Client: My target is the RNA polymerase sigma-70 region 2 domain-containing protein from Prolixibacteraceae, possibly just one domain of it. Its sequence is: MTEQEFKNSVLPFSRKLYPMLKRILREEEETRDALQDLIVKLWNKRHELKKCQNQKAYIFTVARNYCFDLLKKKRTARFSENGELLFFNGRSR

The starting design is a 64-residue minibinder: MSKTERLKLIFDRAWEIAKRRTIAAGVDDDDDDDDEDDAGVTAREYAIAEEAIELFIDALKALQ

Predicted structure:
């Protein structure tokens, strides 16, 4: 998949990707970093994206899974900031 | 410089260019009704993010 093909597939969803991330992260700088990371992940998956009959559905699947990972991390970080047991829901190592 | 660090520099620059262009084009938060969606995103932020993504994708070719 060429850069131009990737852009044509992904750019129409740009207005949906940013708010998905900001709803979780709330801060502009963190949201920017996450957005960059998501675009890179999609770029690295461009061969799989090219094979898909429904590229829209693939993009949202990658984005939704990324958001689930962010939510898990944000939950863990909140426990750390509150000074409670950091590893109750994770690892004690 | 690692590839990850280079990508971050490129994206940060794309965001700043998009921000300057969006402000210069007259997309102004002050004229919006401040109706943020439930994620807190303004019309200016939508425009910046969209252009920054486009600029970043254009730059990804240079990293091949």

What is the site like?

Consultant: It is a helical surface where the target's Leu11, Tyr18, Leu35, Ile39, Val40 and Trp43 lie among charged residues such as Lys7, Lys22, Arg23, Glu28 and Arg32. The binder meets it with two helices and their connecting loop. All structures and outcomes here are computed predictions, not measurements. Each step changes the binder and is compared with the parent sequence, the best design so far.

Client: The first step is Ala39 to Glu with Phe56 to His. Loop residue Ala39 touches the target's Pro19 and Arg23; Phe56, in helix 2, lies against its Gln36, Ile39 and Val40.

Consultant: This pair is predicted to bind more weakly. Glu39 adds a salt bridge to the target's Arg23, but His56 retains only the Ile39 contact. Lost hydrophobic packing may outweigh the new charge pair.

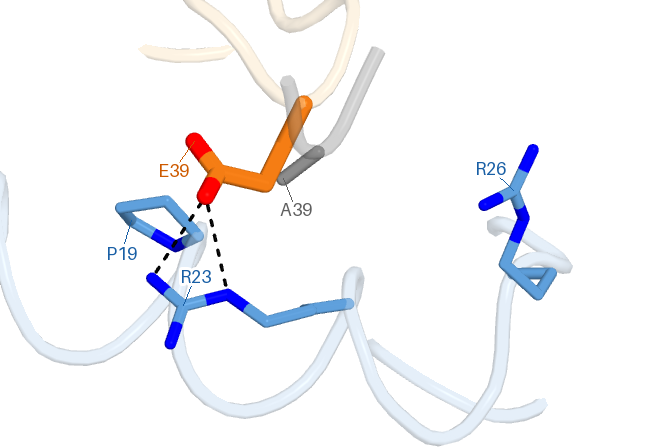
Ala39 to Glu near Pro19, Arg23 and Arg26, with the old side chain gray, the new one orange and target residues blue. Dashes in these pictures mark polar contacts in a single prediction; the description keeps to bonds found in a majority of the models.

Client: What about Phe11 to Tyr with Asp58 to Glu? Phe11, in helix 1, contacts the target's Arg32, Leu35 and Gln36, and Asp58, in helix 2, pairs with its Lys7.

Consultant: Predicted binding is about the same, so the parent sequence stays. Tyr11 hydrogen-bonds to the target's Arg32 backbone but leaves Leu35, perhaps an even trade. Glu58 preserves the salt bridge.

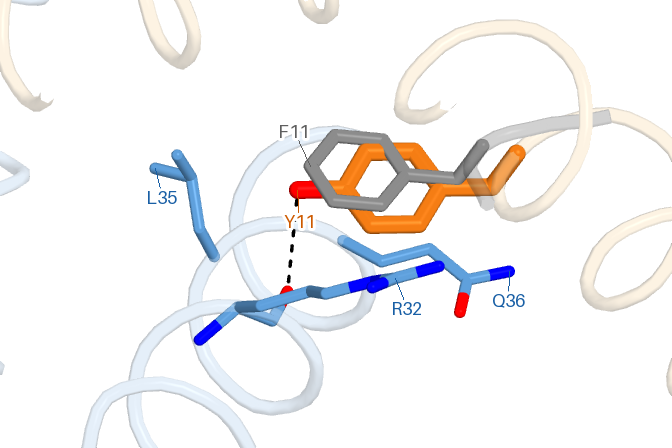
Phe11 to Tyr beside the target's Arg32, Leu35 and Gln36.

Client: And Asp35 to Glu with Glu45 to Gln? Asp35, in the loop, has no lasting target contact. Glu45, in helix 2, touches and hydrogen-bonds to the target's Tyr18, forms a salt bridge with Lys22 and sits near Glu28.

Consultant: The variant is predicted to bind more tightly and becomes the parent sequence. Glu35 makes no lasting contact either, while Gln45 keeps only the packing on the target's Tyr18. Relieving repulsion from its Glu28 may be worth more than the lost polar bonds, though the two substitutions are not separated.

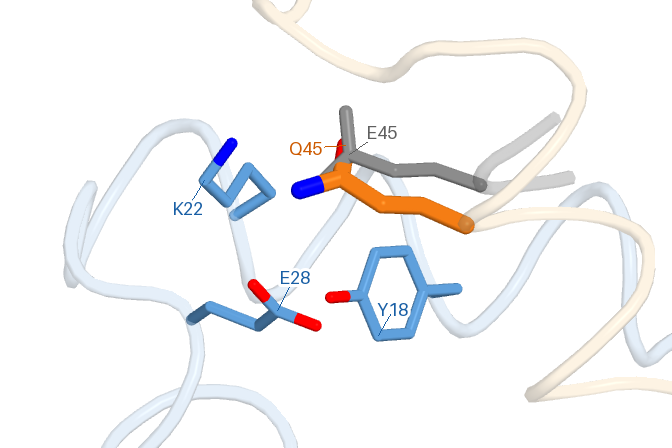
Glu45 to Gln among the target's Tyr18, Lys22 and Glu28.

Client: Next is Gly40 to Trp with Tyr46 to Phe. Gly40, in the loop, makes a backbone hydrogen bond to the target's Lys22; Tyr46, in helix 2, rests on its Arg15 and Pro19.

Consultant: Together they are predicted to diminish binding. Both positions keep those contacts, but the binder's Ala39 loses the target's Pro19 and Arg23, and Val41 loses Lys22. A bulky residue replacing flexible glycine may distort the loop.

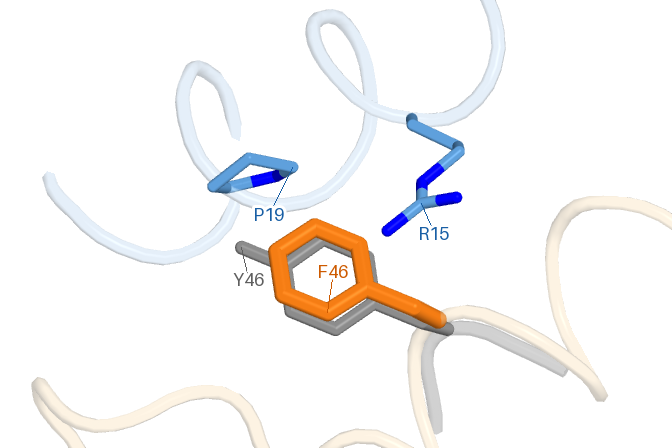
Tyr46 to Phe beside the target's Arg15 and Pro19.

Client: How about Asp38 to Ser with Gln45 to Ala? Loop residue Asp38 forms a salt bridge with the target's Arg23, and Gln45 leans on its Tyr18.

Consultant: The prediction hardly moves, and neither is kept. Ser38 only grazes the target's Arg23, and Ala45 has no consistent partner. Both original contacts seem dispensable, which fits the idea that losing the charge at binder position 45 matters more than gaining glutamine.

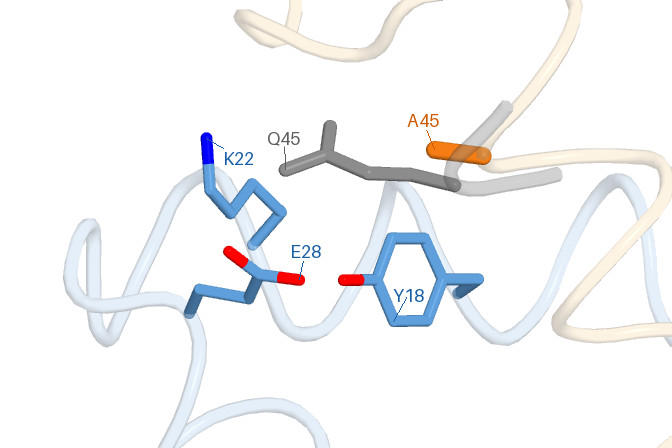
Gln45 to Ala near the target's Tyr18, Lys22 and Glu28.

Client: Suppose Phe11 to Tyr comes with Glu54 to Arg. Phe11 now touches the target's Leu35, Gln36 and Ile39. Glu54, in helix 2, contacts its Leu11 and Lys7, pairing with the latter's charge.

Consultant: Predicted binding is essentially unchanged, leaving the parent sequence in place. Tyr11 again exchanges hydrophobic contacts for a hydrogen bond to the target's Arg32 backbone. Arg54 holds only its Leu11, so that salt bridge looks optional.

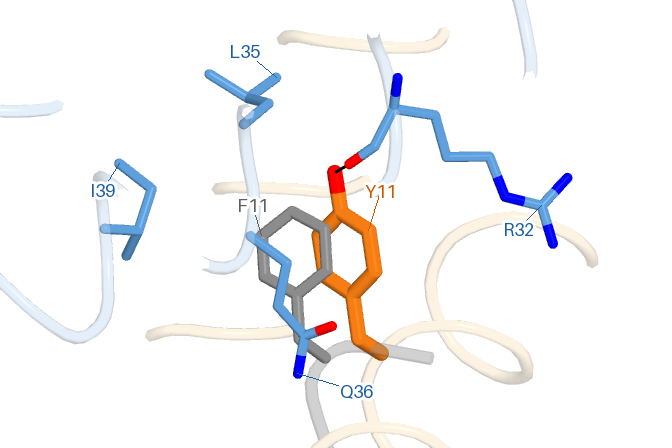
Phe11 to Tyr with the target's Arg32, Leu35, Gln36 and Ile39.

Client: What of Leu7 to Phe with Asp58 to Lys? Leu7, in helix 1, sits against the target's Val40 and Trp43, while Asp58 pairs with its Lys7.

Consultant: This is a comparable predicted binder and is not adopted. Phe7 keeps the target's Val40 but not Trp43, and Lys58 merely brushes its Glu3 and Lys7. A large hydrophobic replacement for Leu7 seems tolerated, as does losing this salt bridge.

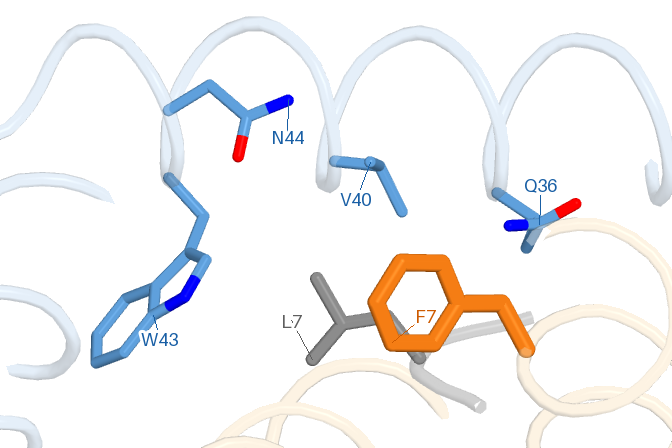
Leu7 to Phe near the target's Gln36, Val40, Trp43 and Asn44.

Client: Then there is Tyr46 to Lys with Ile57 to Tyr. Tyr46 covers the target's Arg15 and Pro19; Ile57, in helix 2, meets its Phe6 and Lys7.

Consultant: That is a far poorer predicted binder. Lys46 keeps only the target's Pro19 and may be repelled by Arg15. Tyr57 reaches further, adding its Val10 and Ile39, but the ring could crowd the helices. Either substitution may be responsible.

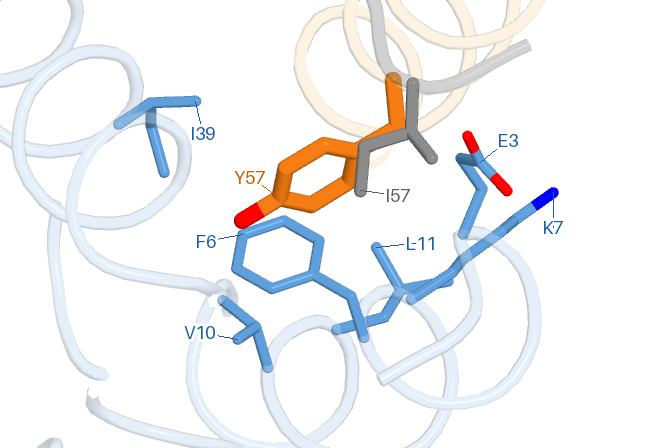
Ile57 to Tyr amid the target's Phe6, Lys7, Val10 and Ile39.

Client: And Trp15 to Tyr with Ile53 to Leu? Trp15, in helix 1, touches the target's Tyr18 and Arg32. Ile53, in helix 2, sits among its Leu11, Ser14, Leu35 and Ile39.

Consultant: These are predicted to diminish binding. Tyr15 loses the target's Tyr18, and Leu53 loses its Leu35. A smaller ring and a differently branched chain probably fill this surface less well.

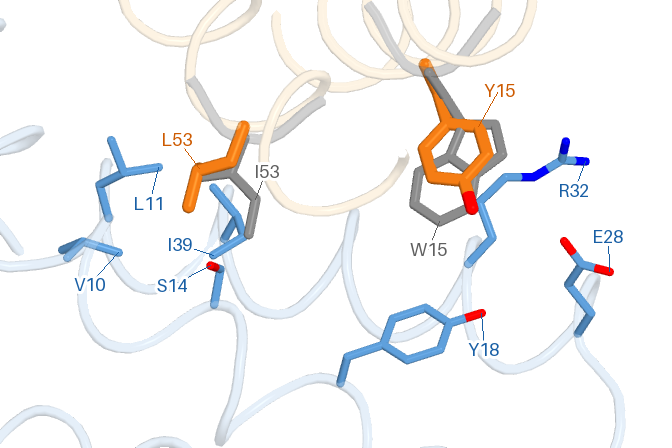
Ile53 to Leu and Trp15 to Tyr near the target's Leu11, Ser14, Tyr18, Arg32 and Ile39.

Client: What happens with Ile57 to Val and Gln64 to Ser? Ile57 contacts the target's Phe6 and Lys7; Gln64, at the binder's end, touches and hydrogen-bonds to its Glu3.

Consultant: The pair is predicted to boost binding, and both enter the parent sequence. Val57 keeps its partners and adds the target's Glu3, while Ser64 retains the hydrogen bond. Smaller side chains may let this end settle more comfortably, but neither can be credited alone.

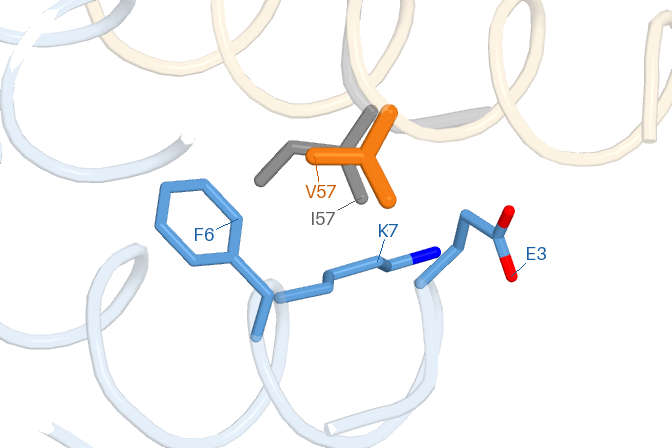
Ile57 to Val beside the target's Glu3, Phe6 and Lys7.

Client: Now take Tyr46 to Glu with Ala49 to Ile. Tyr46 lies on the target's Arg15 and Pro19, and Ala49, in helix 2, faces its Tyr18.

Consultant: The design is predicted to bind much more weakly. Glu46 gains a salt bridge to the target's Arg15 but loses Pro19, and Ile49 adds Ser14 and Leu35. The binder's Ala39 also loses its contacts. Added bulk in a tight spot, the missing ring, or both may unseat the loop.

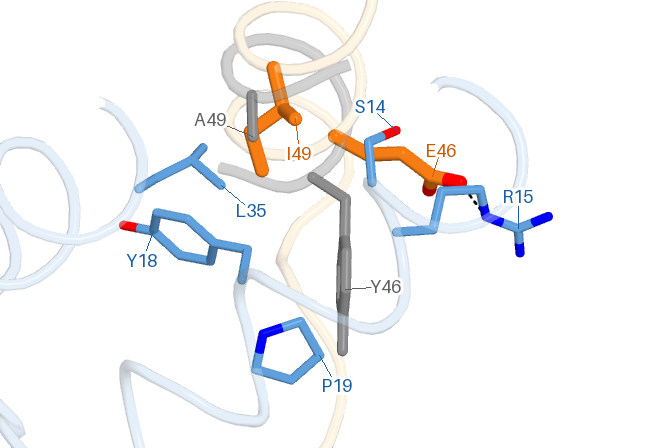
Ala49 to Ile and Tyr46 to Glu with the target's Ser14, Arg15, Tyr18, Pro19 and Leu35.

Client: How does Leu7 to Ile fare with Asp58 to Tyr? Leu7 reaches the target's Val40 and Trp43, and Asp58 bridges to its Lys7.

Consultant: They are predicted to diminish binding sharply. Ile7 scarcely reaches the target's Gln36 and Val40, Tyr58 has no stable partner, and the binder's Lys8 and Phe11 lose contacts. Since lysine at position 58 is tolerated without the salt bridge, I suspect isoleucine's branching near the backbone loosens helix 1's fit.

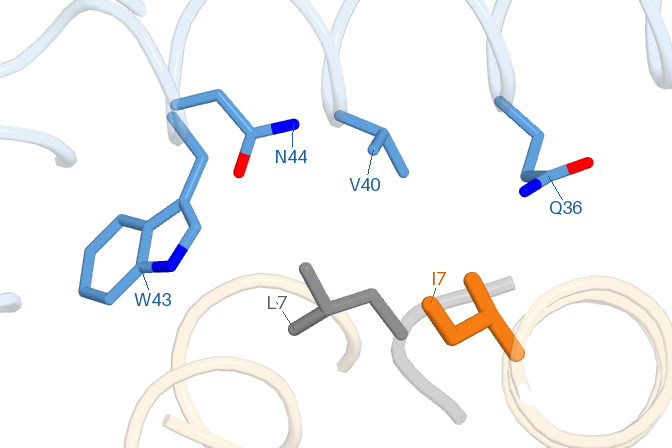
Leu7 to Ile near the target's Gln36, Val40, Trp43 and Asn44.

Client: What about Tyr46 to Gln with Leu60 to Lys? Tyr46 spans the target's Arg15 and Pro19; Leu60, in helix 2, rests on its Trp43.

Consultant: The result is a much poorer predicted binder. Gln46 makes only glancing contact with the target's Arg15 and Pro19, probably for lack of a broad ring. Lys60 still touches its Trp43, though a charge there may also be costly.

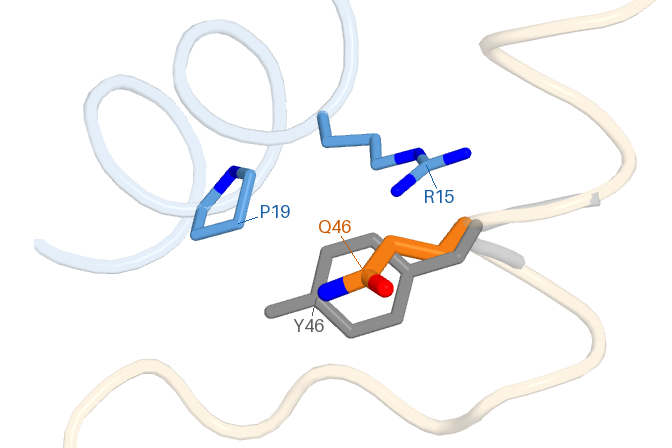
Tyr46 to Gln beside the target's Arg15 and Pro19.

Client: Consider Lys8 to Arg with Gln45 to Glu. Lys8, in helix 1, lies against the target's Gln36 and Asp37, with a backbone hydrogen bond to the first and a salt bridge to the second. Gln45 touches its Tyr18 and Glu28.

Consultant: This version is predicted to bind far more weakly. Arg8 pairs with the target's Asp33 and Asp37, but the binder's Leu7 loses Trp43 and Phe11 loses Ile39. Glu45 regains its bonds to the target's Tyr18 and Lys22, along with the like charge near Glu28. Renewed repulsion and a shifted helix 1 could both contribute.

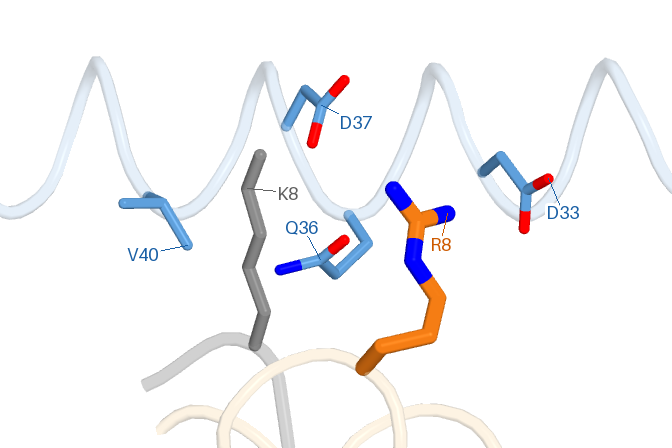
Lys8 to Arg with the target's Asp33, Gln36, Asp37 and Val40.

Client: And Gly40 to Ser with Val41 to Glu, both in the loop? Gly40's backbone bonds to the target's Lys22, and Val41 nestles against its Tyr18, Pro19 and Lys22.

Consultant: They are predicted to diminish binding greatly. Ser40 loses the bond, and Glu41 gives up the packing while bringing negative charge near the target's Glu28. The binder's Asp38 and Ala39 let go too, suggesting that the loop loses its hydrophobic anchor.

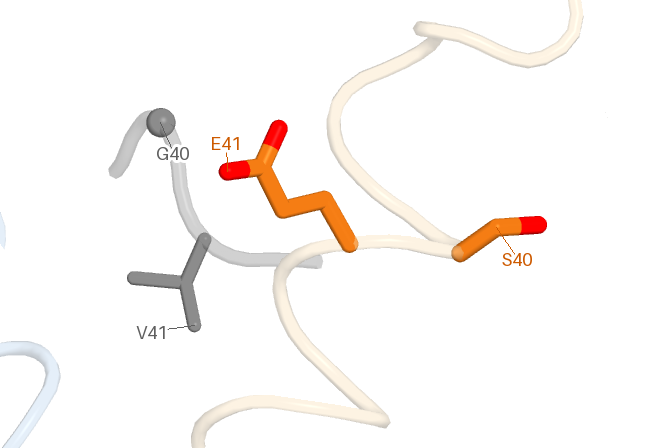
Val41 to Glu and Gly40 to Ser, with the old binder overlaid on the new pose and no target residue near enough to draw.

Client: What of Leu7 to Val with Lys8 to Met? Leu7 contacts the target's Val40 and Trp43; Lys8 holds its Gln36 and Asp37.

Consultant: That design is predicted to bind much more weakly. Val7 only skims the target's Gln36 and Val40, and uncharged Met8 hardly meets Gln36. Valine branches near the backbone like isoleucine and may fit as poorly, though the lost salt bridge could matter too.

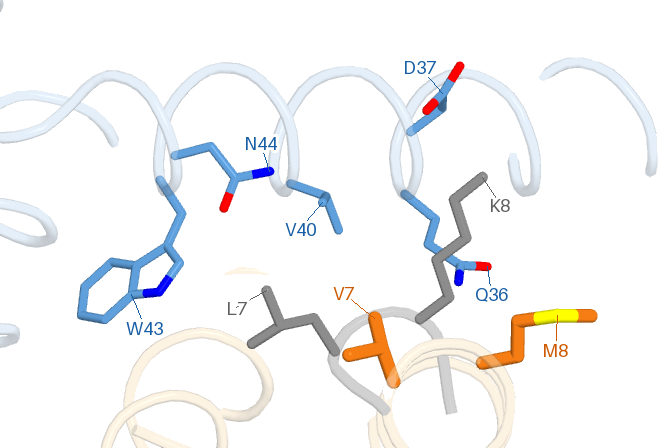
Lys8 to Met and Leu7 to Val near the target's Gln36, Asp37, Val40 and Trp43.

Client: And Val57 to Tyr with Asp58 to Glu? Val57 touches the target's Glu3, Phe6 and Lys7, and Asp58 pairs with that lysine.

Consultant: It is a far poorer predicted binder. Tyr57 hydrogen-bonds to the target's Gln4 but leaves Phe6, and Glu58 has no lasting contact. Glu58 is tolerated in an earlier pair, whereas both Tyr57 variants fare badly, so the oversized ring is the likelier cause.

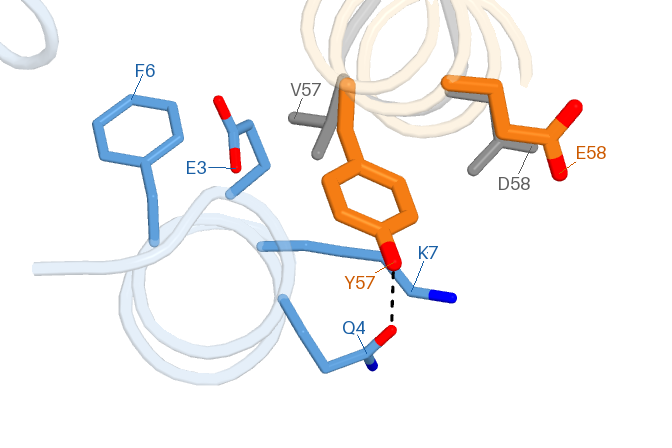
Val57 to Tyr and Asp58 to Glu by the target's Glu3, Gln4, Phe6 and Lys7.

Client: Which design is best overall?

Consultant: The one carrying Asp35 to Glu, Glu45 to Gln, Ile57 to Val and Gln64 to Ser. It is predicted to bind far more tightly than the starting design, with a confidently modelled interface: MSKTERLKLIFDRAWEIAKRRTIAAGVDDDDDDDEEDDAGVTARQYAIAEEAIELFVDALKALS

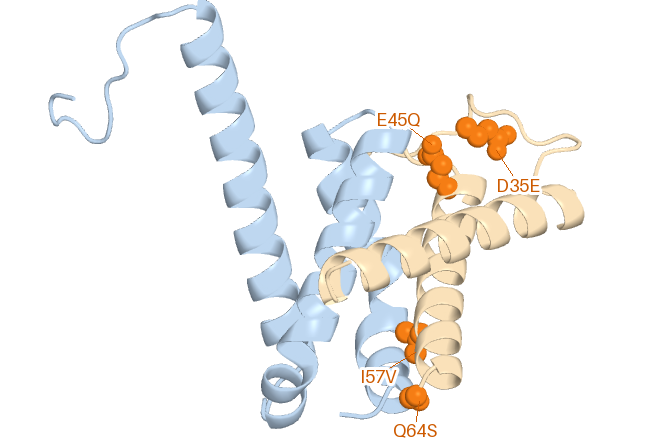
The final complex, with the target pale blue, the binder pale orange and side chains differing from the start as orange spheres.

Client: So what does this target want from a binder?

Consultant: Substitutions come in pairs, so these preferences are inferences. The predictions favor well-fitted hydrophobic packing. In helix 1, that means Leu7 against the target's Val40 and Trp43, an aromatic at position 11, and Trp15 against its Arg32, with Lys8 pairing with its Asp37. In the loop, they favor Gly40 and Val41 by the target's Tyr18, Pro19 and Lys22.

In helix 2, they favor a neutral residue at position 45, Tyr46 over the target's Arg15 and Pro19, small Ala49, Ile53 and Phe56 against its Ile39, compact Val57 by its Phe6, and Leu60 on its Trp43.

They disfavor negative charge near the target's Glu28, isoleucine or valine at binder position 7, and bulk at positions 40, 49 and 57. Salt bridges from binder positions 38, 54 and 58 appear expendable, and new ones are not predicted to make up for lost packing.